The target was the HigA family addiction module antidote protein from Coriobacteriia.

Target sequence, possibly a single domain of the protein: MGISQYRLAKAIHKPQSAISDIVHGRRAITTEMAWLLSQALGTTPQFWLNLETTYQLKTFDTTAMPQVVAL

Starting nanobody, numbered sequentially rather than by an antibody scheme: QVQLQESGGGLVQAGGSLRLSCAASGNIPSDEPMGWYRQAPGKEREFVAAIFRGGILLYADSVKGRFTISRDNAKNTVYLQMNSLKPEDTAVYYCASDSSPYWGQGTQVTVSS

Predicted complex (target, then binder):
Amino acid sequence: MGISQYRLAKAIHKPQSAISDIVHGRRAITTEMAWLLSQALGTTPQFWLNLETTYQLKTFDTTAMPQVVAL
Amino acid sequence: QVQLQESGGGLVQAGGSLRLSCAASGNIPSDEPMGWYRQAPGKEREFVAAIFRGGILLYADSVKGRFTISRDNAKNTVYLQMNSLKPEDTAVYYCASDSSPYWGQGTQVTVSS
């Protein structure tokens, strides 16, 4: 049995567009949203924040960054 | 620390099926939240499906009715059965769990028309 994005949005008191944007990667997962999702779905808030952080690190473009020499 | 290993990807024609596996090593809680995400080149990551505490399932609307997530606790493994595959499903698929801060290496799924 699965729940819909609509039911999830209602459960956390957010518009369905907020859930859709997160699902499709158009919107970053904030601390507020991570907490809300964790309460609704029985996760830690870290589950959601780690997904966001891991994505940002995997997609970070380092070619514009200065060279850093290790100390 | 929990390590995740995705497998089962490959090349398949549109309309075909694949089953992805995500094996967790180490001690994980029973009922551990686990899920699947995907990313195609040049696109943002997309949530696909997850199984949560108490067996609650969540699917992205784009895969609902075609994909099924399931769990085998005896093997510490979560599966994603992908049916009626479309070229738009082409991506690297990643597994995530509440016990691990990182995605695995991912498994490539390529759906040809």
């Amino acid at each position: 049995m699965g729940i819909s994005q609509y039911r999830l949005a209602k459960a956390i008191h957010k518009p369905q567009s907020a859930i859709s944007d997160i699902v499709h990667g158009r919107r970053a997962i904030t601390t507020e949203m991570a907490w809300l999702l964790s309460q609704a779905l029985g996760t830690t808030p870290q589950f959601w924040l780690n997904l966001e952080t891991t994505y940002q690190l995997k997609t970070f473009d380092t070619t514009a960054m200065p060279q850093v020499v290790a100390l | 620390q929990v390590q995740l290993q995705e497998s089962g990807g490959g090349l398949v024609q549109a309309g075909g099926s694949l089953r992805l596996s995500c094996a967790a090593s180490g001690n994980i809680p029973s009922d551990e939240p686990m899920g699947w995400y995907r990313q195609a080149p040049g696109k943002e990551r997309e949530f696909v499906a997850a199984i949560f505490r108490g067996g609650i399932l969540l699917y992205a609307d784009s895969v609902k009715g075609r994909f099924t997530i399931s769990r085998d606790n005896a093997k510490n493994t979560v599966y994603l059965q992908m049916n009626s595959l479309k070229p738009e499903d082409t991506a690297v698929y990643y597994c995530a769990s509440d016990s691990s801060p990182y995605w695995g290496q991912g498994t490539q799924v390529t759906v040809s028309s």

Every structure and binding outcome described here was computed, and none was measured.

The first trial made L57T in the binder's CDR2, where the leucine lay against target M1 and shared a backbone hydrogen bond with target I3. Our calculations indicated that L57T was roughly neutral toward complex formation. The threonine lost the packing but bonded through its backbone to both M1 and I3, while binder W103 lost contact with target L51. Backbone pairing needs no particular side chain, which may explain the tolerance. The starting design remained the running best.

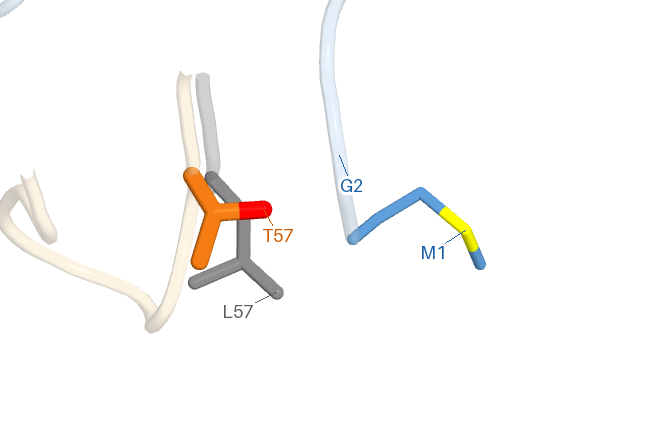
Close-up of L57T with target M1 and G2, showing the old side chain in gray, the new one in orange and target residues in blue. Here and below, any dashes link polar atoms that lie close in one sampled model; only those that persist from model to model count as bonds in the text.

Trial 2 replaced the same leucine, and its nonpolar contact with target M1, through L57Q. Against the target, this variant was predicted to perform on par with the running best, and it was not kept. The glutamine paired with the backbones of target M1 and I3, and binder G55 gained a backbone hydrogen bond to M1. The leucine's packing apparently contributed little that could not be replaced.

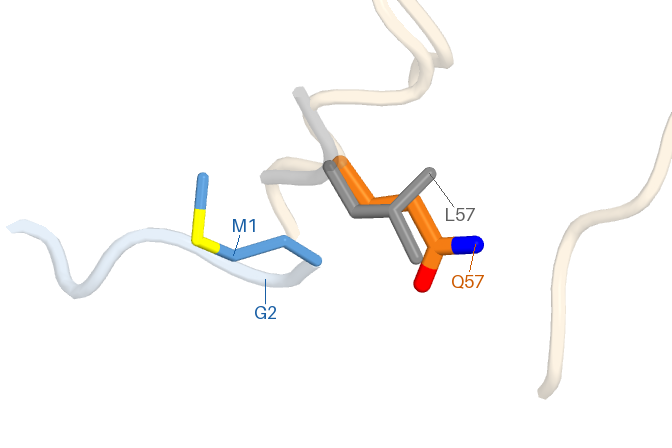
Close-up of L57Q with target M1 and G2.

Trial 3 made D98M in CDR3. The aspartate had rested against target T43, T44 and F47, hydrogen bonding to both the backbone and side chain of T44. The binder bearing D98M was predicted to engage the target about as tightly as the running best did. The methionine touched target T43 and F47 without bonding to T44, but the binder adopted a different pose, so this was no simple exchange of polar for nonpolar contacts. D98 was retained.

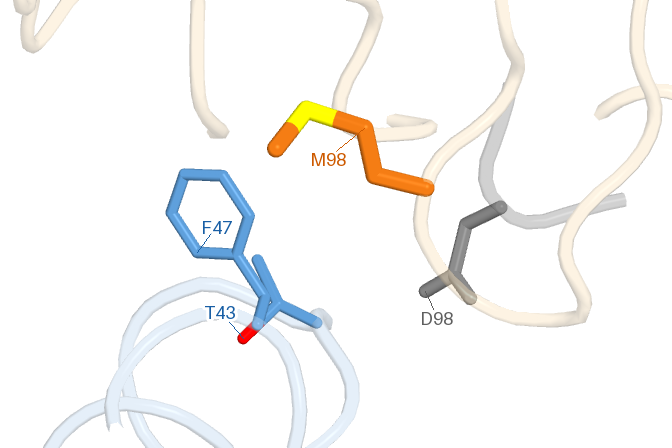
Close-up of D98M with target T43 and F47, the old binder laid onto the new pose.

Trial 4 combined Y59L in CDR2 with S97E in CDR3. The tyrosine had only grazed target I3 and Q5, as the serine had target F47. Swapped into the running best, the pair impaired predicted binding and was dropped. The variant could not be placed reliably on the target. A larger, charged side chain near target F47 was a plausible cause, but this trial did not separate the mutations.

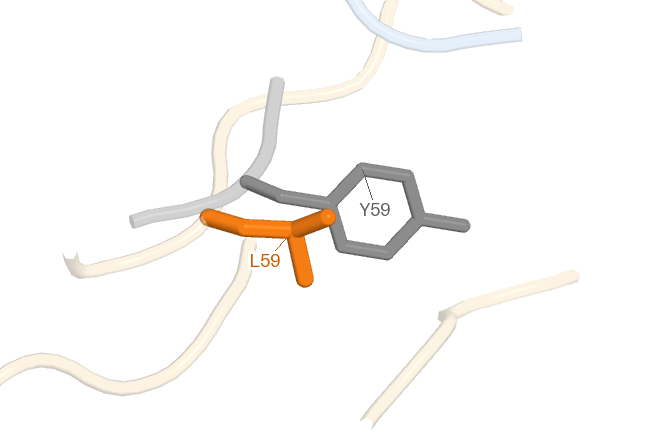
Close-up of Y59L, with no target residue near enough to be drawn.

Trial 5 made G35L in CDR1, at a glycine with no consistent target contact. Predicted binding by the G35L variant surpassed that of the running best. The leucine reached target F47, W48 and L51, probably filling space that glycine had left empty against this hydrophobic stretch of helix. That seemed to outweigh the loss of binder R45's hydrogen bond to the target I22 backbone and of binder W103's contact with target L51. G35L was carried forward.

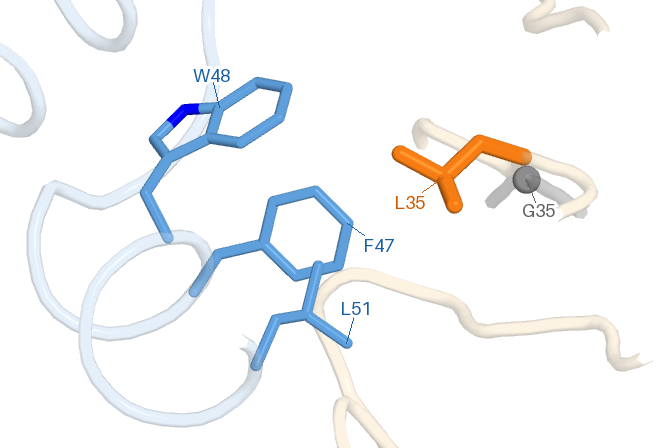
Close-up of G35L with target F47, W48 and L51.

Trial 6 made L57Y, at a leucine that now shared backbone hydrogen bonds with target M1 and I3. Our calculations indicated that L57Y strongly disfavored complex formation, and it was discarded. No dependable pose emerged. In this background the bulky ring may have disturbed pairing with the target's N-terminus, although there were no contacts to confirm that.

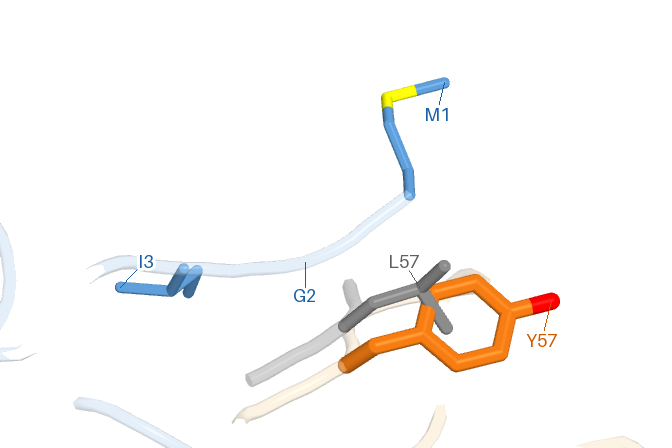
Close-up of L57Y with target M1, G2 and I3.

Trial 7 made G55V in CDR2, where the glycine had lightly brushed target M1. Against the target, the variant was predicted to perform far worse than the running best, so the glycine stayed. The bound arrangement was uncertain. Glycine allows backbone angles that a branched valine resists, so the mutation may have distorted the turn leading into binder residues 56 to 58.

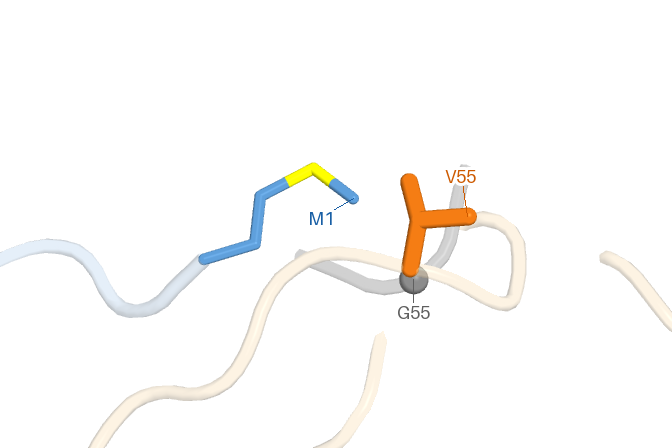
Close-up of G55V with target M1, the variant laid onto the earlier design's pose.

Trial 8 made F52Q in CDR2, replacing a ring that nestled against target L41, T43 and W48. The binder bearing F52Q was expected to engage the target far less tightly than the running best did, and it was set aside. It yielded no trustworthy complex. A flexible, polar glutamine was probably a poor substitute for phenylalanine on this largely nonpolar patch.

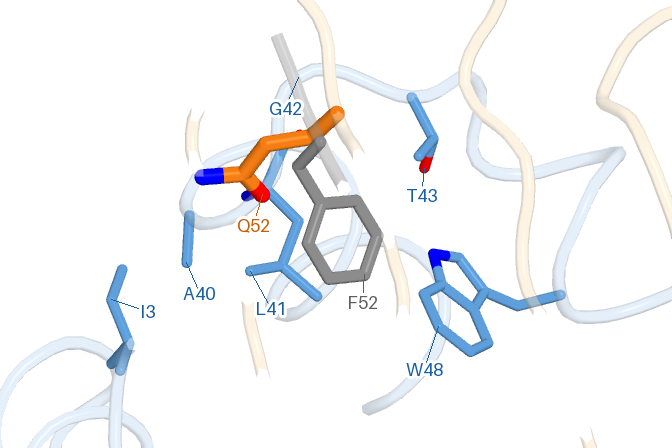
Close-up of F52Q with target I3, A40, L41, G42, T43 and W48.

Trial 9 paired F52V, at the same contact with target L41, T43 and W48, with Y102K, at a CDR3 tyrosine that had no regular partner on the target. Introduced into the running best, these mutations severely impaired modelled binding, and neither was kept. The pose was again unresolved. Valine is nonpolar but may have been too short to cover the patch, though the new lysine could also have contributed.

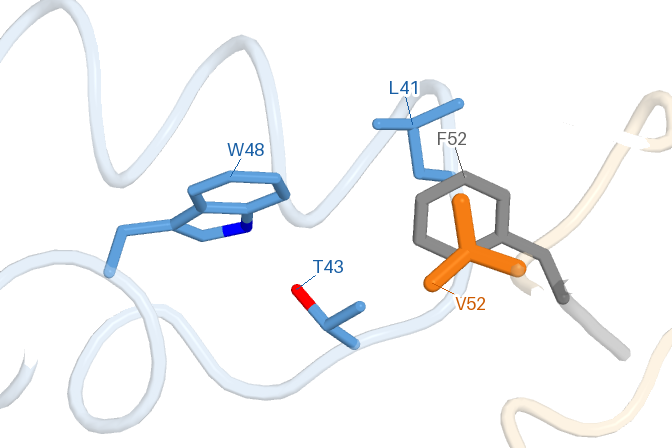
Close-up of F52V with target L41, T43 and W48.

Trial 10 made L57H, at the leucine whose backbone paired with target M1 and I3. Computed binding by the L57H variant resembled that of the running best. The histidine preserved the pairing and leaned on target M1 and G2. Binder G55 also gained a backbone bond to M1, and binder L58 reached target S4. These additions brought no clear benefit, perhaps because contacts at an exposed chain end were worth little, and the leucine stayed.

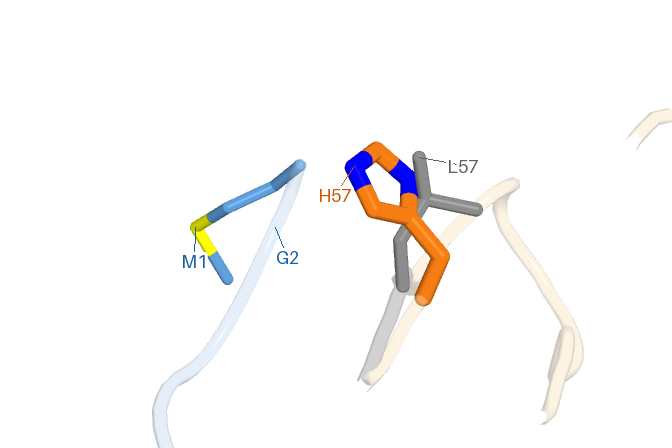
Close-up of L57H with target M1 and G2.

Trial 11 tried L57R at that same backbone link to target M1 and I3. Our calculations indicated that L57R heavily disfavored complex formation, and it was not adopted. The binder had no well-defined placement. Arginine's length or charge may have been responsible, since polarity alone had been tolerated with threonine, glutamine and histidine.

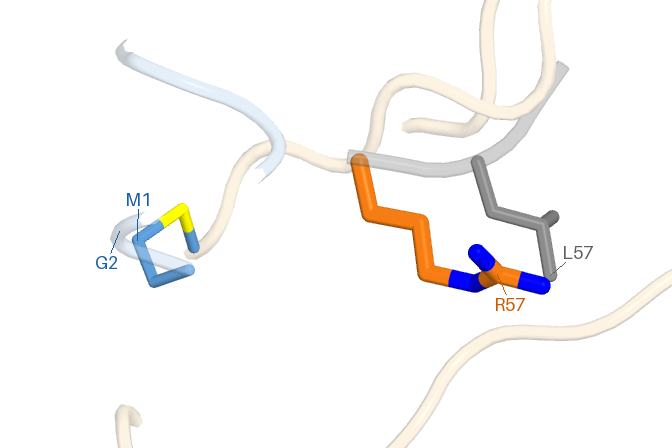
Close-up of L57R with target M1 and G2.

Trial 12 made G54S, at a CDR2 glycine with no lasting target contact. Against the target, the variant was computed to perform about as well as the running best, which stayed unchanged. The serine found no steady partner either. This part of the turn apparently had room for a small side chain but gained nothing from it.

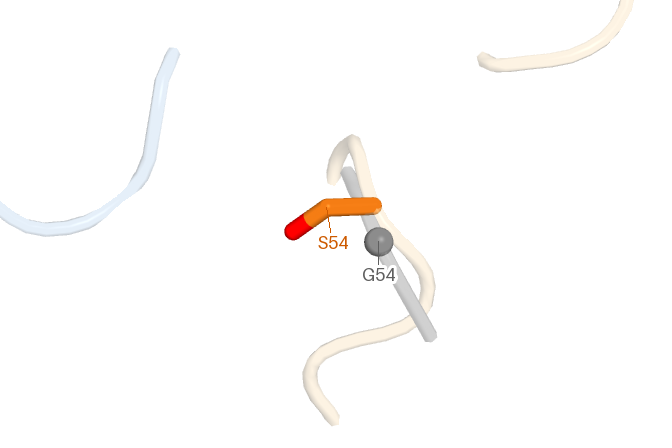
Close-up of G54S, with no target residue close enough to show.

Trial 13 combined I56T in CDR2 with S97A in CDR3. The isoleucine had lain against target I3, and the serine had skimmed target F47. The binder bearing both was predicted to engage the target more tightly than the running best did. The new residues made much the same contacts as the old, and binder P101 lost its contact with target N50, so the contacts did not explain the gain. Neither mutation could be credited alone, and both were carried forward alongside G35L.

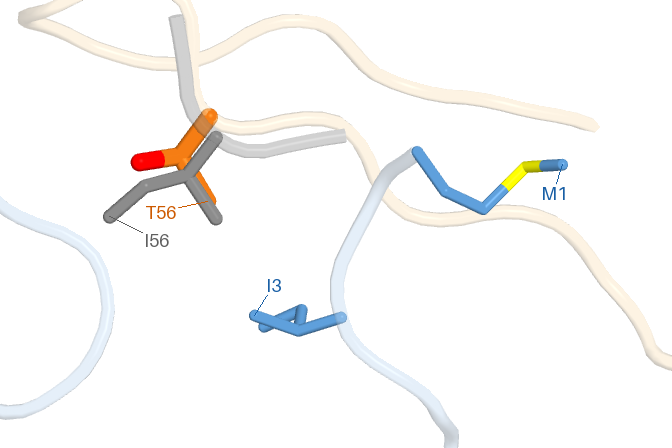
Close-up of I56T with target M1 and I3.

Trial 14 combined L35F with Y102D. The leucine had sat against target F47, W48 and L51, while the tyrosine had no persistent contact. Swapped into the running best, the pair sharply weakened predicted binding and was rejected. No reliable bound structure was obtained. Phenylalanine may have overfilled the space that leucine occupied, but this trial alone could not exclude an effect of the aspartate.

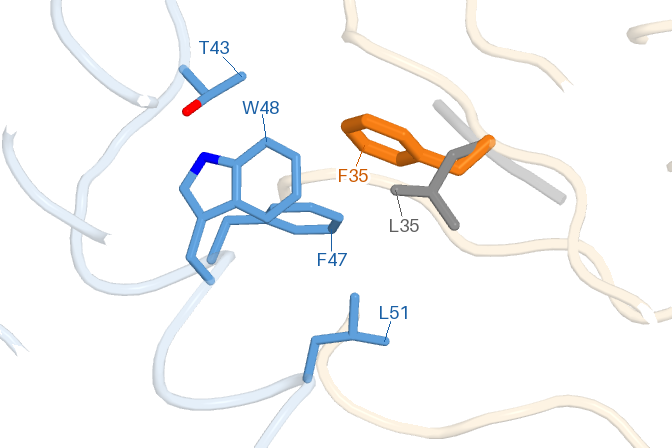
Close-up of L35F with target T43, F47, W48 and L51.

Trial 15 made Y59F, removing the hydroxyl from a ring in marginal contact with target I3 and Q5. Modelled binding by the Y59F variant was close to that of the running best, and the tyrosine was retained. The phenylalanine made the same glancing contacts, and elsewhere binder Y94 gained a hydrogen bond to target K58. The hydroxyl at position 59 seemed dispensable.

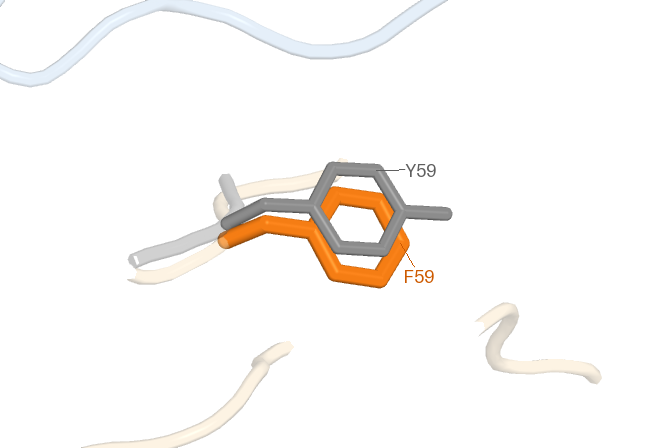
Close-up of Y59F, with no target residue within drawing range.

Trial 16 made L58F in CDR2, where the leucine had rested on target I3 and Q5. Our calculations indicated that L58F favored complex formation. The phenylalanine kept those contacts and extended to target V23. The binder's own F47 gained contacts with target I22, I29 and W48, although binder L35 lost touch with target L51. The larger ring probably bridged the target's N-terminal segment and the helix bearing V23, helping the neighboring framework settle. L58F joined the running best.

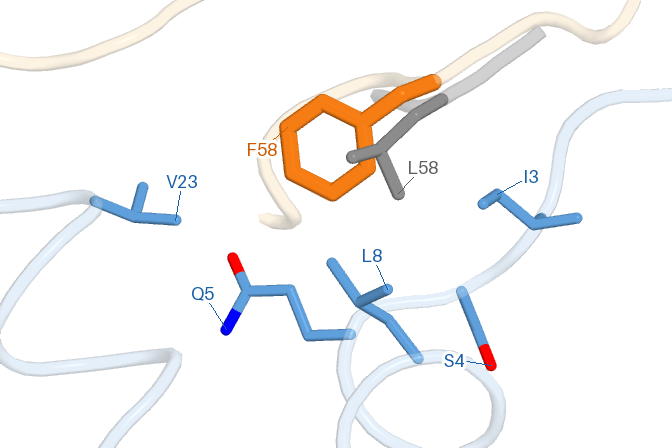
Close-up of L58F with target I3, S4, Q5, L8 and V23.

Trial 17 combined L57Y with S100L in CDR3. By then L57 paired only with the backbone of target I3, and S100 had no stable contact. Against the target, the variant was predicted to perform on par with the running best, and neither mutation was kept. The tyrosine made backbone bonds to target M1 and I3 and lay against M1 and G2, while L100 found no steady partner. Binder R45 lost a hydrogen bond to the target L51 backbone, and binder F58 lost contact with target I3. The contrast with trial 6 suggested that tolerance for tyrosine depended on context, whether the intervening mutations or S100L.

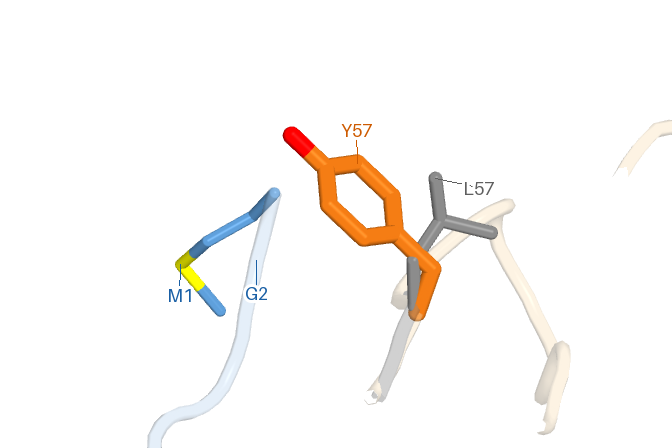
Close-up of L57Y with target M1 and G2.

Trial 18 made Y59L alone, at a tyrosine that now only brushed target I3. The binder bearing Y59L was expected to engage the target about as tightly as the running best did, and it was not taken further. The leucine had no consistent contact, binder F47 lost touch with target W48, and binder F58 with target I3. This pointed toward S97E as the liability in trial 4, though the background had since changed.

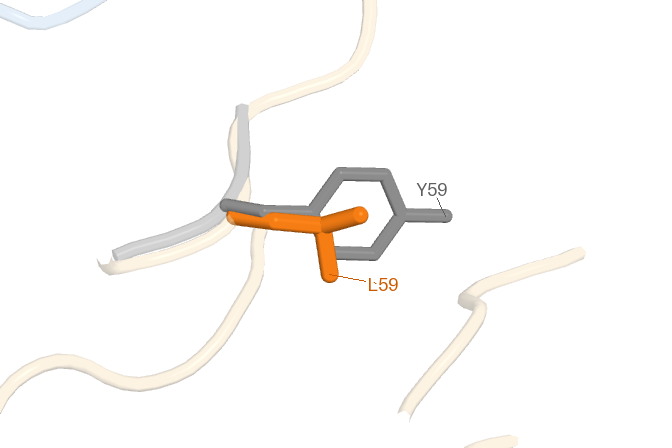
Close-up of Y59L, with no target residue near enough to appear.

Trial 19 made Y102D alone, at the CDR3 tyrosine that still had no regular target contact. Swapped into the running best, the mutation did not appreciably alter predicted binding and was left out. The aspartate made no steady contact either. That made L35F the likelier cause of the large loss in trial 14, with the caveat that L58F had been added in between.

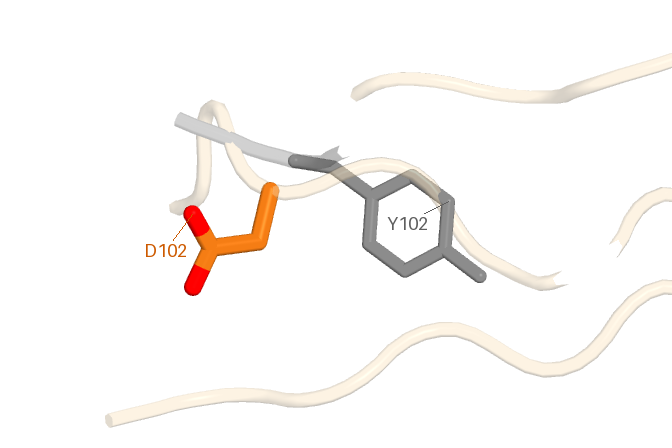
Close-up of Y102D, with no target residue close enough to be drawn.

The best design overall came from trial 16 and carried G35L, I56T, L58F and S97A. It was predicted to bind far better than the starting nanobody, although confidence in its modelled interface was only moderate.

Final sequence: QVQLQESGGGLVQAGGSLRLSCAASGNIPSDEPMLWYRQAPGKEREFVAAIFRGGTLFYADSVKGRFTISRDNAKNTVYLQMNSLKPEDTAVYYCAADSSPYWGQGTQVTVSS

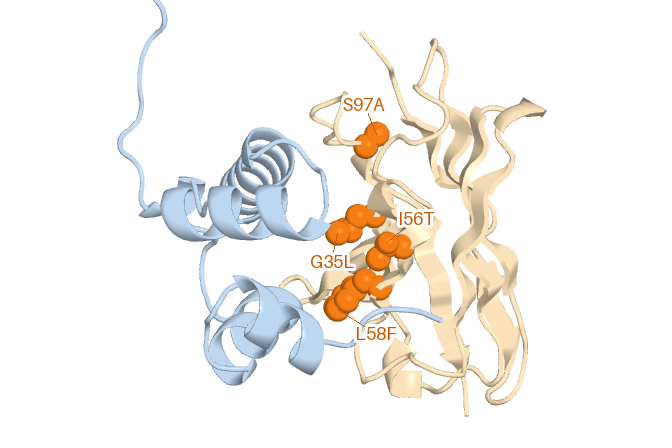
The whole final complex, with the target in pale blue, the binder in pale orange and the side chains that differ from the start as orange spheres.

Taken together, the predictions favored well-fitted hydrophobic side chains at three binder positions: leucine at 35 against target F47 and W48, phenylalanine at 52 against target L41, T43 and W48, and phenylalanine at 58 across target I3, Q5 and V23. Threonine at 56 and alanine at 97 were favored as a pair. Around this core, the binder's backbone at 57 paired with target I3, binder R53 bonded to the target G42 backbone, and binder D98 bonded to target T44, although methionine at 98 did about as well in another pose.

The binder's framework also supplied much of the modelled interface. Its F47 lay among target I22, V23, I29, W48 and L51, its R45 formed a salt bridge with target E52, and its Y37, Q39 and W103 met target L51, Y55 and T54, respectively. None of these was mutated, so their importance rested on contacts alone.

The predictions argued against glutamine at binder position 52, valine at 55 and arginine at 57, and showed tyrosine at 57 to be risky in a way that depended on the rest of the sequence. Less certainly, because they were tested only in pairs, valine at 52, phenylalanine at 35 and glutamate at 97 also looked worth avoiding. Positions 54, 59, 100 and 102 accepted some substitutions without benefit. What the predictions favored was a snug nonpolar fit over the target's hydrophobic face, with the glycine at binder position 55 and the backbone pairing to the target's N-terminus left intact.